# Fitting a nanobody to a NifU domain

The starting design is a 116-residue nanobody that sits across helices and neighbouring loops of its target, a NIF system FeS cluster assembly NifU N-terminal domain-containing protein.

Target sequence: MTEKSGQSDPLYRELILDHYKNPRNFGTLKDAASEAEDSNPLCGDEIKIGIKVKDSKIADVKYVCSGCAISTAGASLLSEYAKGKRLDDVRRLDRKFILKMLGINPGPARIKCALLPLKALKLAIYSYLGLKFKGTLGNP

Starting nanobody: QLQLVESGGGLVQAGGSLRLSCTASGSTLLMGWFRQGPGKEREFVAVIYLLIDTTYYVDSVKGRFTISRDNAKNTLYLQMNSLKSEDTAVYYCAAVPPSDVSKVYWGKGTRVTVSS

A model of the two together, with the target as the first chain:
């Protein structure tokens, strides 16, 4: 009966479970160029993400998080995607991209879980750009 | 509509090897293999995620099966080594297109029989 539903859930469910149970790039990034934190108070999800930057690209990324499978798998998949990408390309990623990456179409209550890693990564990038700007213009 | 055509199934002795193929008629983002043994529910075997080129396997096949993709031929492979009688099943290719990640498409399956 349900085999012709046309849902992507069977394949994406396995991918999400893998990245939830075995998150890639998990941990604290030593000597990070920038760090950011964010949380989702509705479900208590929290993330702290750190980046290293070289030649305007993300050279390394690590995070620690606690939360649901969607936010954890999202962080894991996003960290793998973002490595080697230009800061400008990553900061322009949007809701549509992260939902496609996770293969989900969540309701309003769960959309924040999906977006949490992207928001935290963007905050880290903007914080880095702010530090770079201060160093460029504020230095004697 | 994405179409998937499997091939490579057959009869093989325990300890032997087979390579399954699945050719897709269009672009895919996520591809994988499921199987259904006699009197059993369809179960996950392996998946490859083409956005970041990562793979994942059910524990019962880790170290024995290898999923891979030839992007030029739009073809997914499952190399099955050290086959066991419990690997006997109809193997189904599944894929998700990048144009609509809410849809999964299935092949018609290829039968693998592992004899003792």

Numbering runs sequentially along each chain, with no antibody scheme applied. All structures and binding effects here are computed estimates that await experimental confirmation.

The interface is largely hydrophobic. Binder L30, F34, V47 and A94 surround target L11, while binder Y49 lies against target Y12, L15 and L77 and hydrogen-bonds to the backbone of target M101. Binder L51 and I52 meet target Y81, and binder V104 and W106 rest on the target's N-terminal loop.

Each step makes substitutions in the current lead, the best binder so far, beginning with this one.

## The hydrophobic face around target Y12

Step 1. Are I52W and V96K tolerated without loss of affinity?

Prediction: No, much affinity is lost. Binder I52 normally touches target Y81, and binder V96 touches target Y12. The variant has no reliable pose, so its contacts are unknown. Tryptophan may crowd the first site, or lysine may bury a charge at the second.

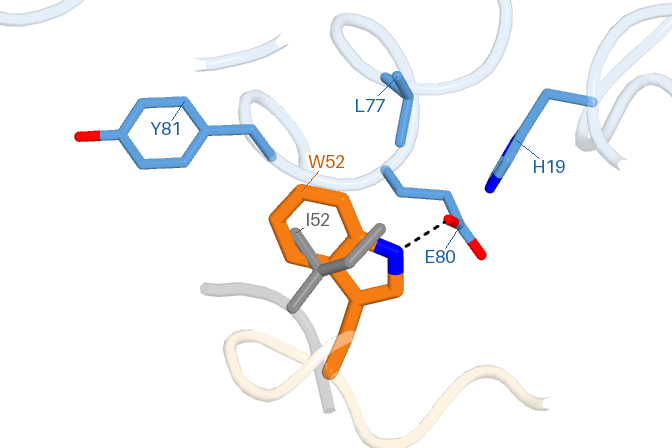
I52W near target H19, L77, E80 and Y81, with the old side chain gray, the new one orange and target residues blue. Each close-up shows one of several predicted models, with close polar atoms joined by dashes; the discussion ignores those that don't recur across predictions.

Step 2. Would L29W with L30F count as affinity maturation?

Prediction: No, it erodes affinity severely. Binder L29 lies against target K100, and binder L30 against target L11 and Y12. With aromatic rings at both positions, the nanobody cannot be placed convincingly, perhaps because the rings need more room than the leucines.

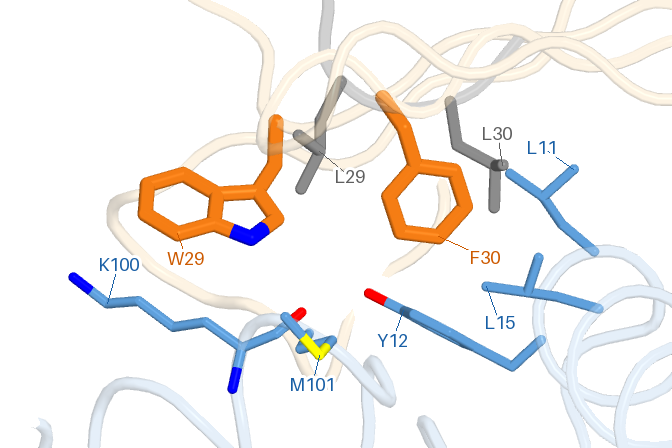
L29W and L30F beside target L11, Y12 and K100.

Step 3. What happens to affinity when L30I, L51Y and V104H are introduced?

Prediction: It falls sharply. The original side chains touch target L11 and Y12, target Y81 and M101, and target S8, respectively. With separate patches altered and no trustworthy pose, the loss cannot be assigned to one substitution.

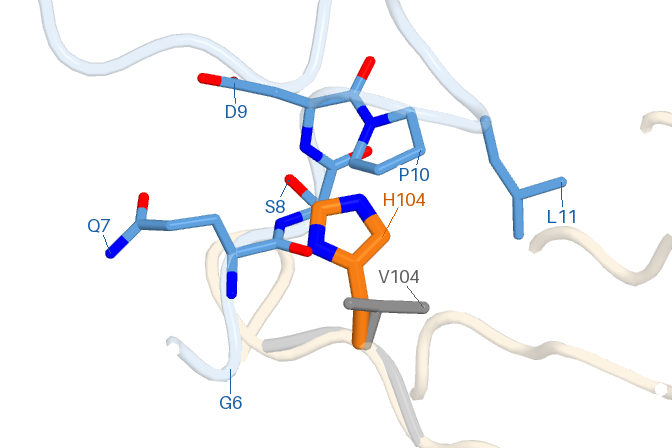
V104H, laid onto the earlier pose, along target G6 to L11.

## The N-terminal loop and the helical patch

Step 4. Can the binder take S102G and V104Q without losing affinity?

Prediction: Yes, and affinity improves greatly. Binder S102 only grazes target S8, where binder V104 also rests. After the change, binder G102, K103 and Q104 use their backbones to hydrogen-bond with target D9. Binder Q104 also lies along target D9, P10 and L11 and bonds to the L11 backbone. Binder V96 gains contact with target D9, while binder V101 leaves target K100.

Glycine's flexibility and glutamine's longer, polar side chain plausibly help the loops pair up, though their contributions cannot be separated. Both are carried forward in the current lead.

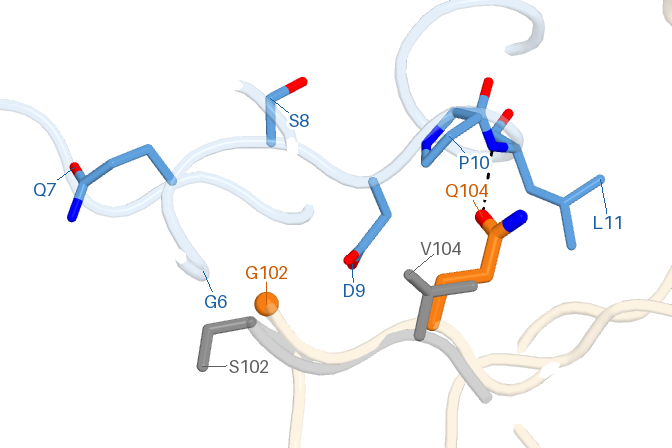
S102G and V104Q beside target S8, D9, P10 and L11.

Step 5. Do Y49T and G102T mature affinity?

Prediction: No, they erode it badly. No dependable pose emerges. Threonine is probably too short to replace binder Y49 against target Y12, L15, L77 and M101. At binder position 102, it may also disturb the backbone hydrogen bond to target D9.

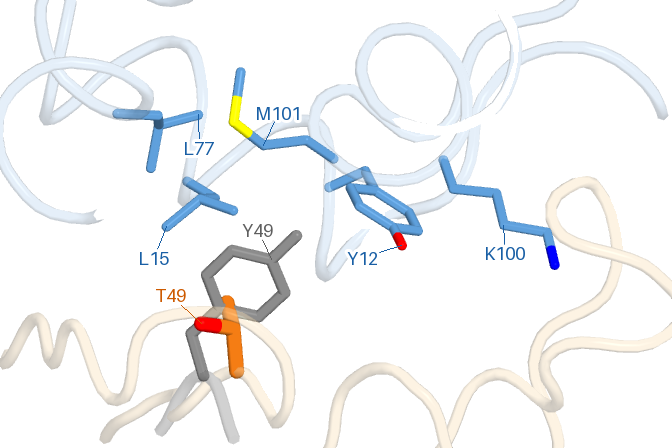
Y49T among target Y12, L15, L77 and M101.

Step 6. How does affinity respond to L30P, G32S and T54D?

Prediction: It drops steeply. In the current lead, binder L30 covers target L11 and Y12, binder G32 just reaches target L11, and binder T54 hydrogen-bonds to target H19. The variant's placement is uncertain. Proline could distort the loop, serine could crowd the site, and aspartate adds charge near an already acidic helix.

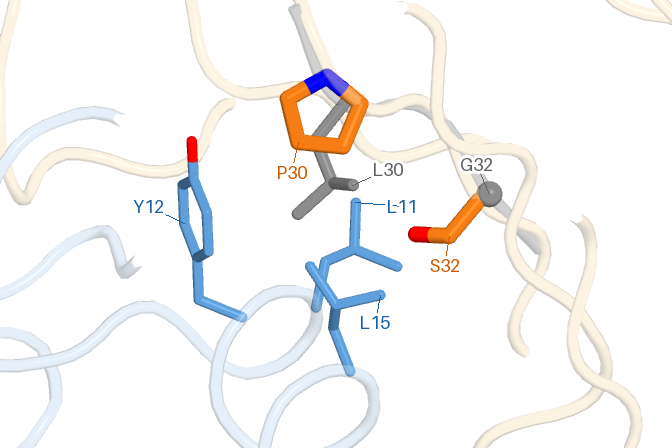
L30P and G32S, laid onto the earlier pose, with target L11, Y12 and L15.

Step 7. Is affinity preserved with Y49E, L51I and P98D?

Prediction: No, the loss is large. Binder E49 keeps only target L15 from tyrosine's broad footprint. Binder I51 retains target Y81 but gives up target F97 and M101, and binder G102 loses its bond to target D9. Binder D98 does form a salt bridge with target K100, which proline scarcely reached, but that apparently cannot repay the lost hydrophobic packing.

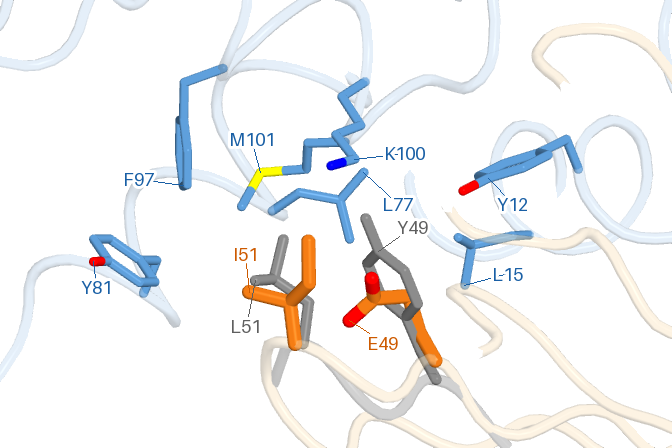
Y49E and L51I with target Y12, L15, Y81, F97 and M101.

## Close quarters at target L11 and Y12

Step 8. Would G32L, T55K and A95E be an affinity-maturing combination?

Prediction: No, affinity erodes heavily. Binder G32 and A95 are at the fringe of contact with target L11, as binder T55 is with target D18 and R24. The variant has no credible pose. Light contact need not mean spare room, and the larger side chains may disrupt the interface or the nanobody's own packing.

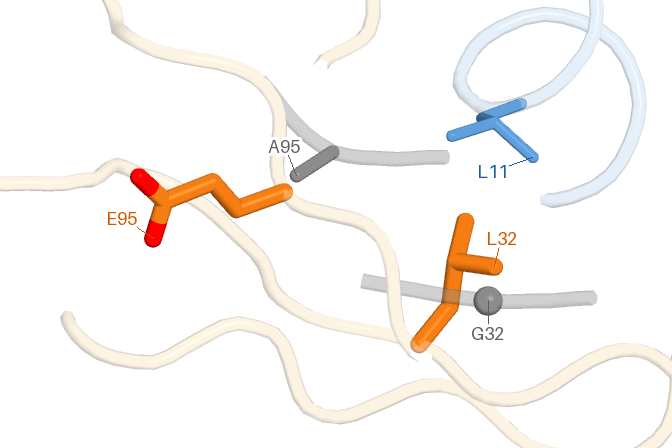
G32L and A95E near target L11.

Step 9. What do I52N and V96R do to affinity?

Prediction: It falls a long way. Binder I52 nestles against target L77, E80 and Y81, and binder V96 against target D9 and Y12. Arginine might seem a good partner for that aspartate, but no reliable pose supports the pairing. Losing compact hydrophobic side chains at these sites is a plausible cost.

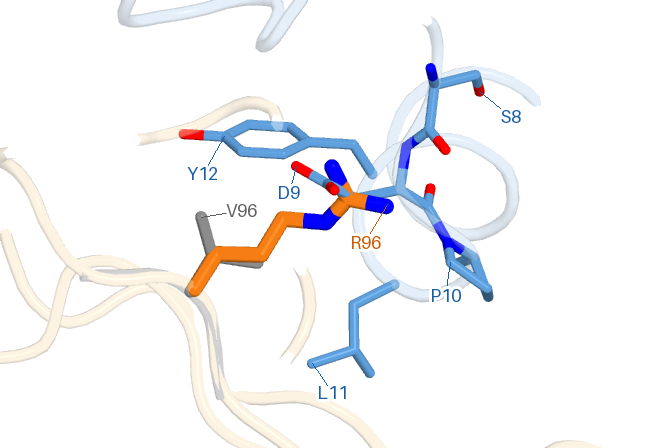
V96R, laid onto the earlier pose, near target D9, L11 and Y12.

Step 10. Are G32M and Y49M tolerated with affinity intact?

Prediction: No, affinity is much lower. One methionine adds bulk where glycine skims target L11. The other removes the ring that spans the target's helical patch, along with its hydrogen bond to target M101. The new contacts cannot be trusted, but hydrophobic character alone seems insufficient for this pair of positions.

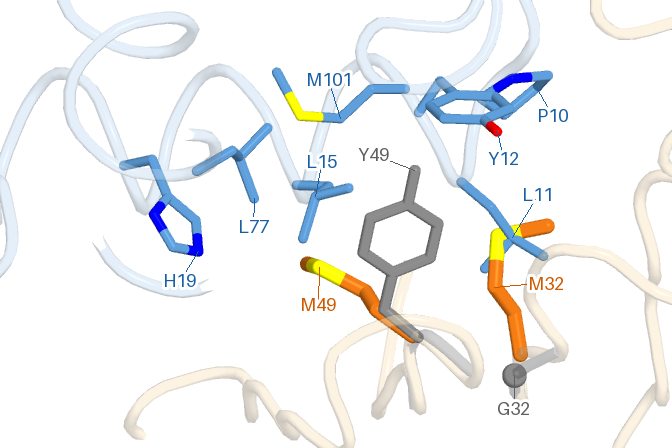
G32M and Y49M, laid onto the earlier pose, with target L11, Y12, L15 and M101.

## The binder loop facing target D9

Step 11. Does pairing V101Y with Q104N mature affinity?

Prediction: No, affinity stays about flat. Binder Y101 adds target L99 and K100 to valine's contact with target G103. The shorter binder N104 still touches target P10 and L11 but lacks glutamine's hydrogen bonds, and binder G102 also lets go of target D9. With smaller packing changes elsewhere, gains and losses appear to cancel. Neither substitution is kept.

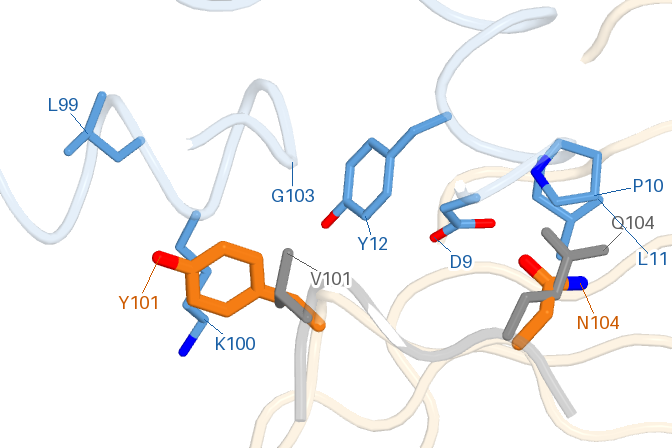
V101Y and Q104N with target D9, P10, L11, L99, K100 and G103.

Step 12. Where does affinity go with T54R, V96T and G102T?

Prediction: It falls. Binder R54 trades a hydrogen bond to target H19 for a salt bridge with target E80, and binder Y56 picks up target L15 and H19. However, binder T96 keeps only target Y12, binder T102 moves its backbone bond from target D9 to S8, and binder K103 and Q104 lose theirs to D9. Loosening this loop pairing may outweigh the gains.

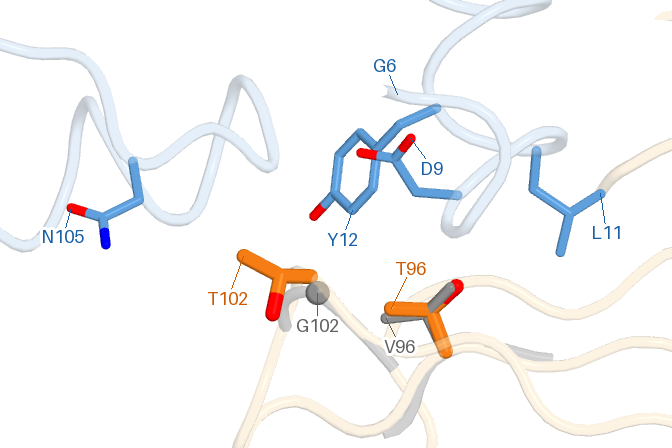
V96T and G102T near target G6, D9, L11 and Y12.

Step 13. Can L30V, Y49T and Q104Y be introduced at no cost to affinity?

Prediction: No, the cost is severe. The binder's side chains shrink against target L11 and Y12 and over the helical patch, while tyrosine replaces the glutamine bonded to target D9 and L11. Any of these could matter, and the pose is too uncertain to tell which.

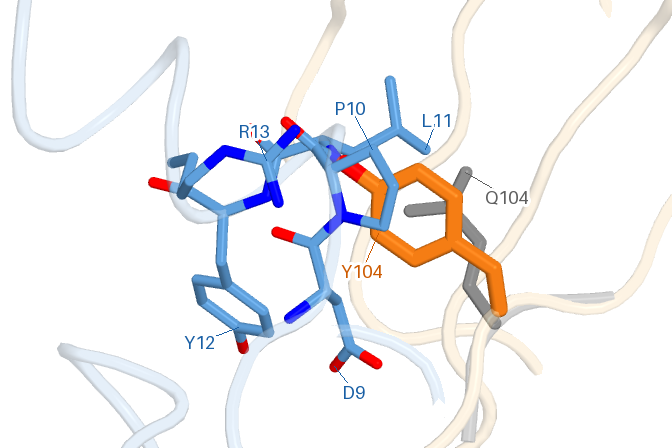
Q104Y, laid onto the earlier pose, along target D9 to R13.

## Around target K100 and across the helices

Step 14. Would L29N, L30I and P98Q be considered affinity-maturing?

Prediction: Yes, together they mature affinity. Binder N29 replaces leucine's packing against target K100 with a hydrogen bond to its backbone. Binder Q98 also bonds to that lysine, where proline hardly made contact. Binder I30 keeps target L11 but leaves target Y12.

The pose shifts as well. Binder R42 gains a salt bridge with target D9, and binder Y49 bonds to the backbone of target L102 while leaving target Y12 and L77. Neutral amides may suit the polar groups of target K100, though the shift could contribute too. All three substitutions join the current lead.

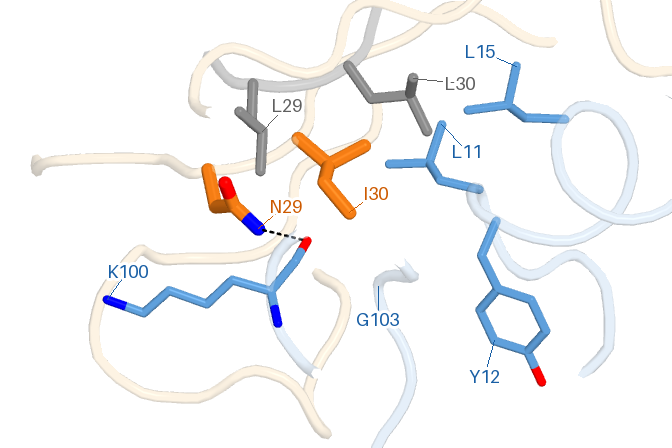
L29N and L30I with target L11, Y12 and K100.

Step 15. What happens to affinity with G32Y and Y56L?

Prediction: It falls sharply. Tyrosine puts a large ring where binder G32 brushes target L11, and leucine replaces the ring of binder Y56 along target E14, L15 and D18. Crowding and lost coverage are both possible, with no settled pose to distinguish them.

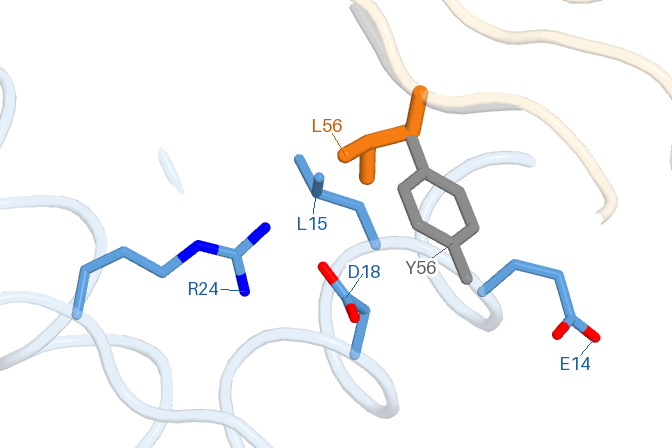
Y56L, laid onto the earlier pose, beside target E14, L15, D18 and R24.

Step 16. Does the binder tolerate G32Y and L51F without losing affinity?

Prediction: No, it loses a great deal. Binder L51 fits against target F97 and K100, where phenylalanine may be too bulky. The variant cannot be placed reliably, however, and the tyrosine introduced near target L11 could equally be responsible.

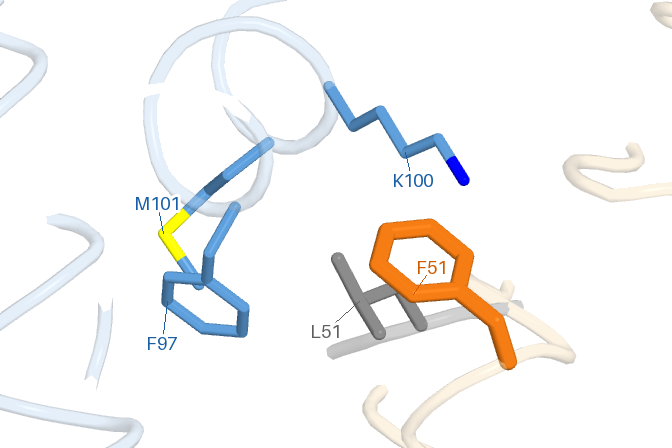
L51F beside target F97, K100 and M101.

## What this target wants from a binder

The best design overall comes from step 14. It carries L29N, L30I, P98Q, S102G and V104Q, has a confidently modelled interface, and is predicted to bind far better than the start.

Final nanobody: QLQLVESGGGLVQAGGSLRLSCTASGSTNIMGWFRQGPGKEREFVAVIYLLIDTTYYVDSVKGRFTISRDNAKNTLYLQMNSLKSEDTAVYYCAAVPQSDVGKQYWGKGTRVTVSS

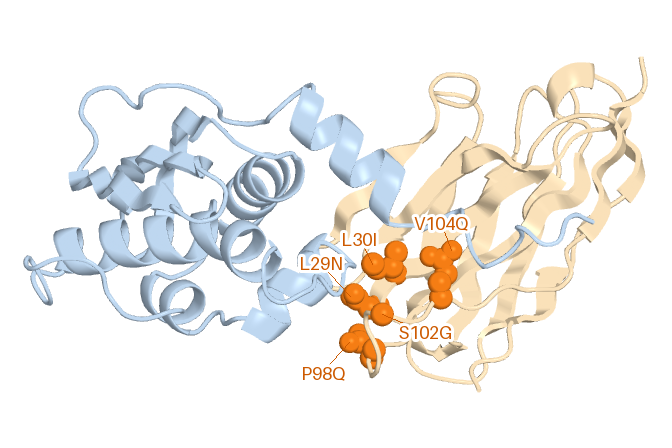
The whole final complex, with the target pale blue, the binder pale orange and side chains that differ from the start as orange spheres.

The predictions favor a snug hydrophobic centre. Binder I30, F34, V47 and A94 enclose target L11, aromatic binder Y49 and Y56 cover target L15, and aliphatic binder L51 and I52 meet the patch around target Y81, F97 and M101.

At the edges, they favor hydrogen bonding: binder N29 and Q98 toward target K100, and binder Q104 along the backbone of target D9 and L11, with a flexible glycine at binder position 102. Binder R42 supplies a positive partner for target D9.

They disfavor replacing binder G32 or Y49, putting a long, charged side chain at binder position 96, or adding aromatic bulk at binder positions 29, 30, 51 and 52. These patterns come from combined substitutions, so none is established alone: L30I appears in both a large predicted loss and a gain. New salt bridges do not rescue variants that give up central packing or loop pairing, so the predictions favor adding polar contacts while keeping target L11 enclosed and its loop hydrogen-bonded.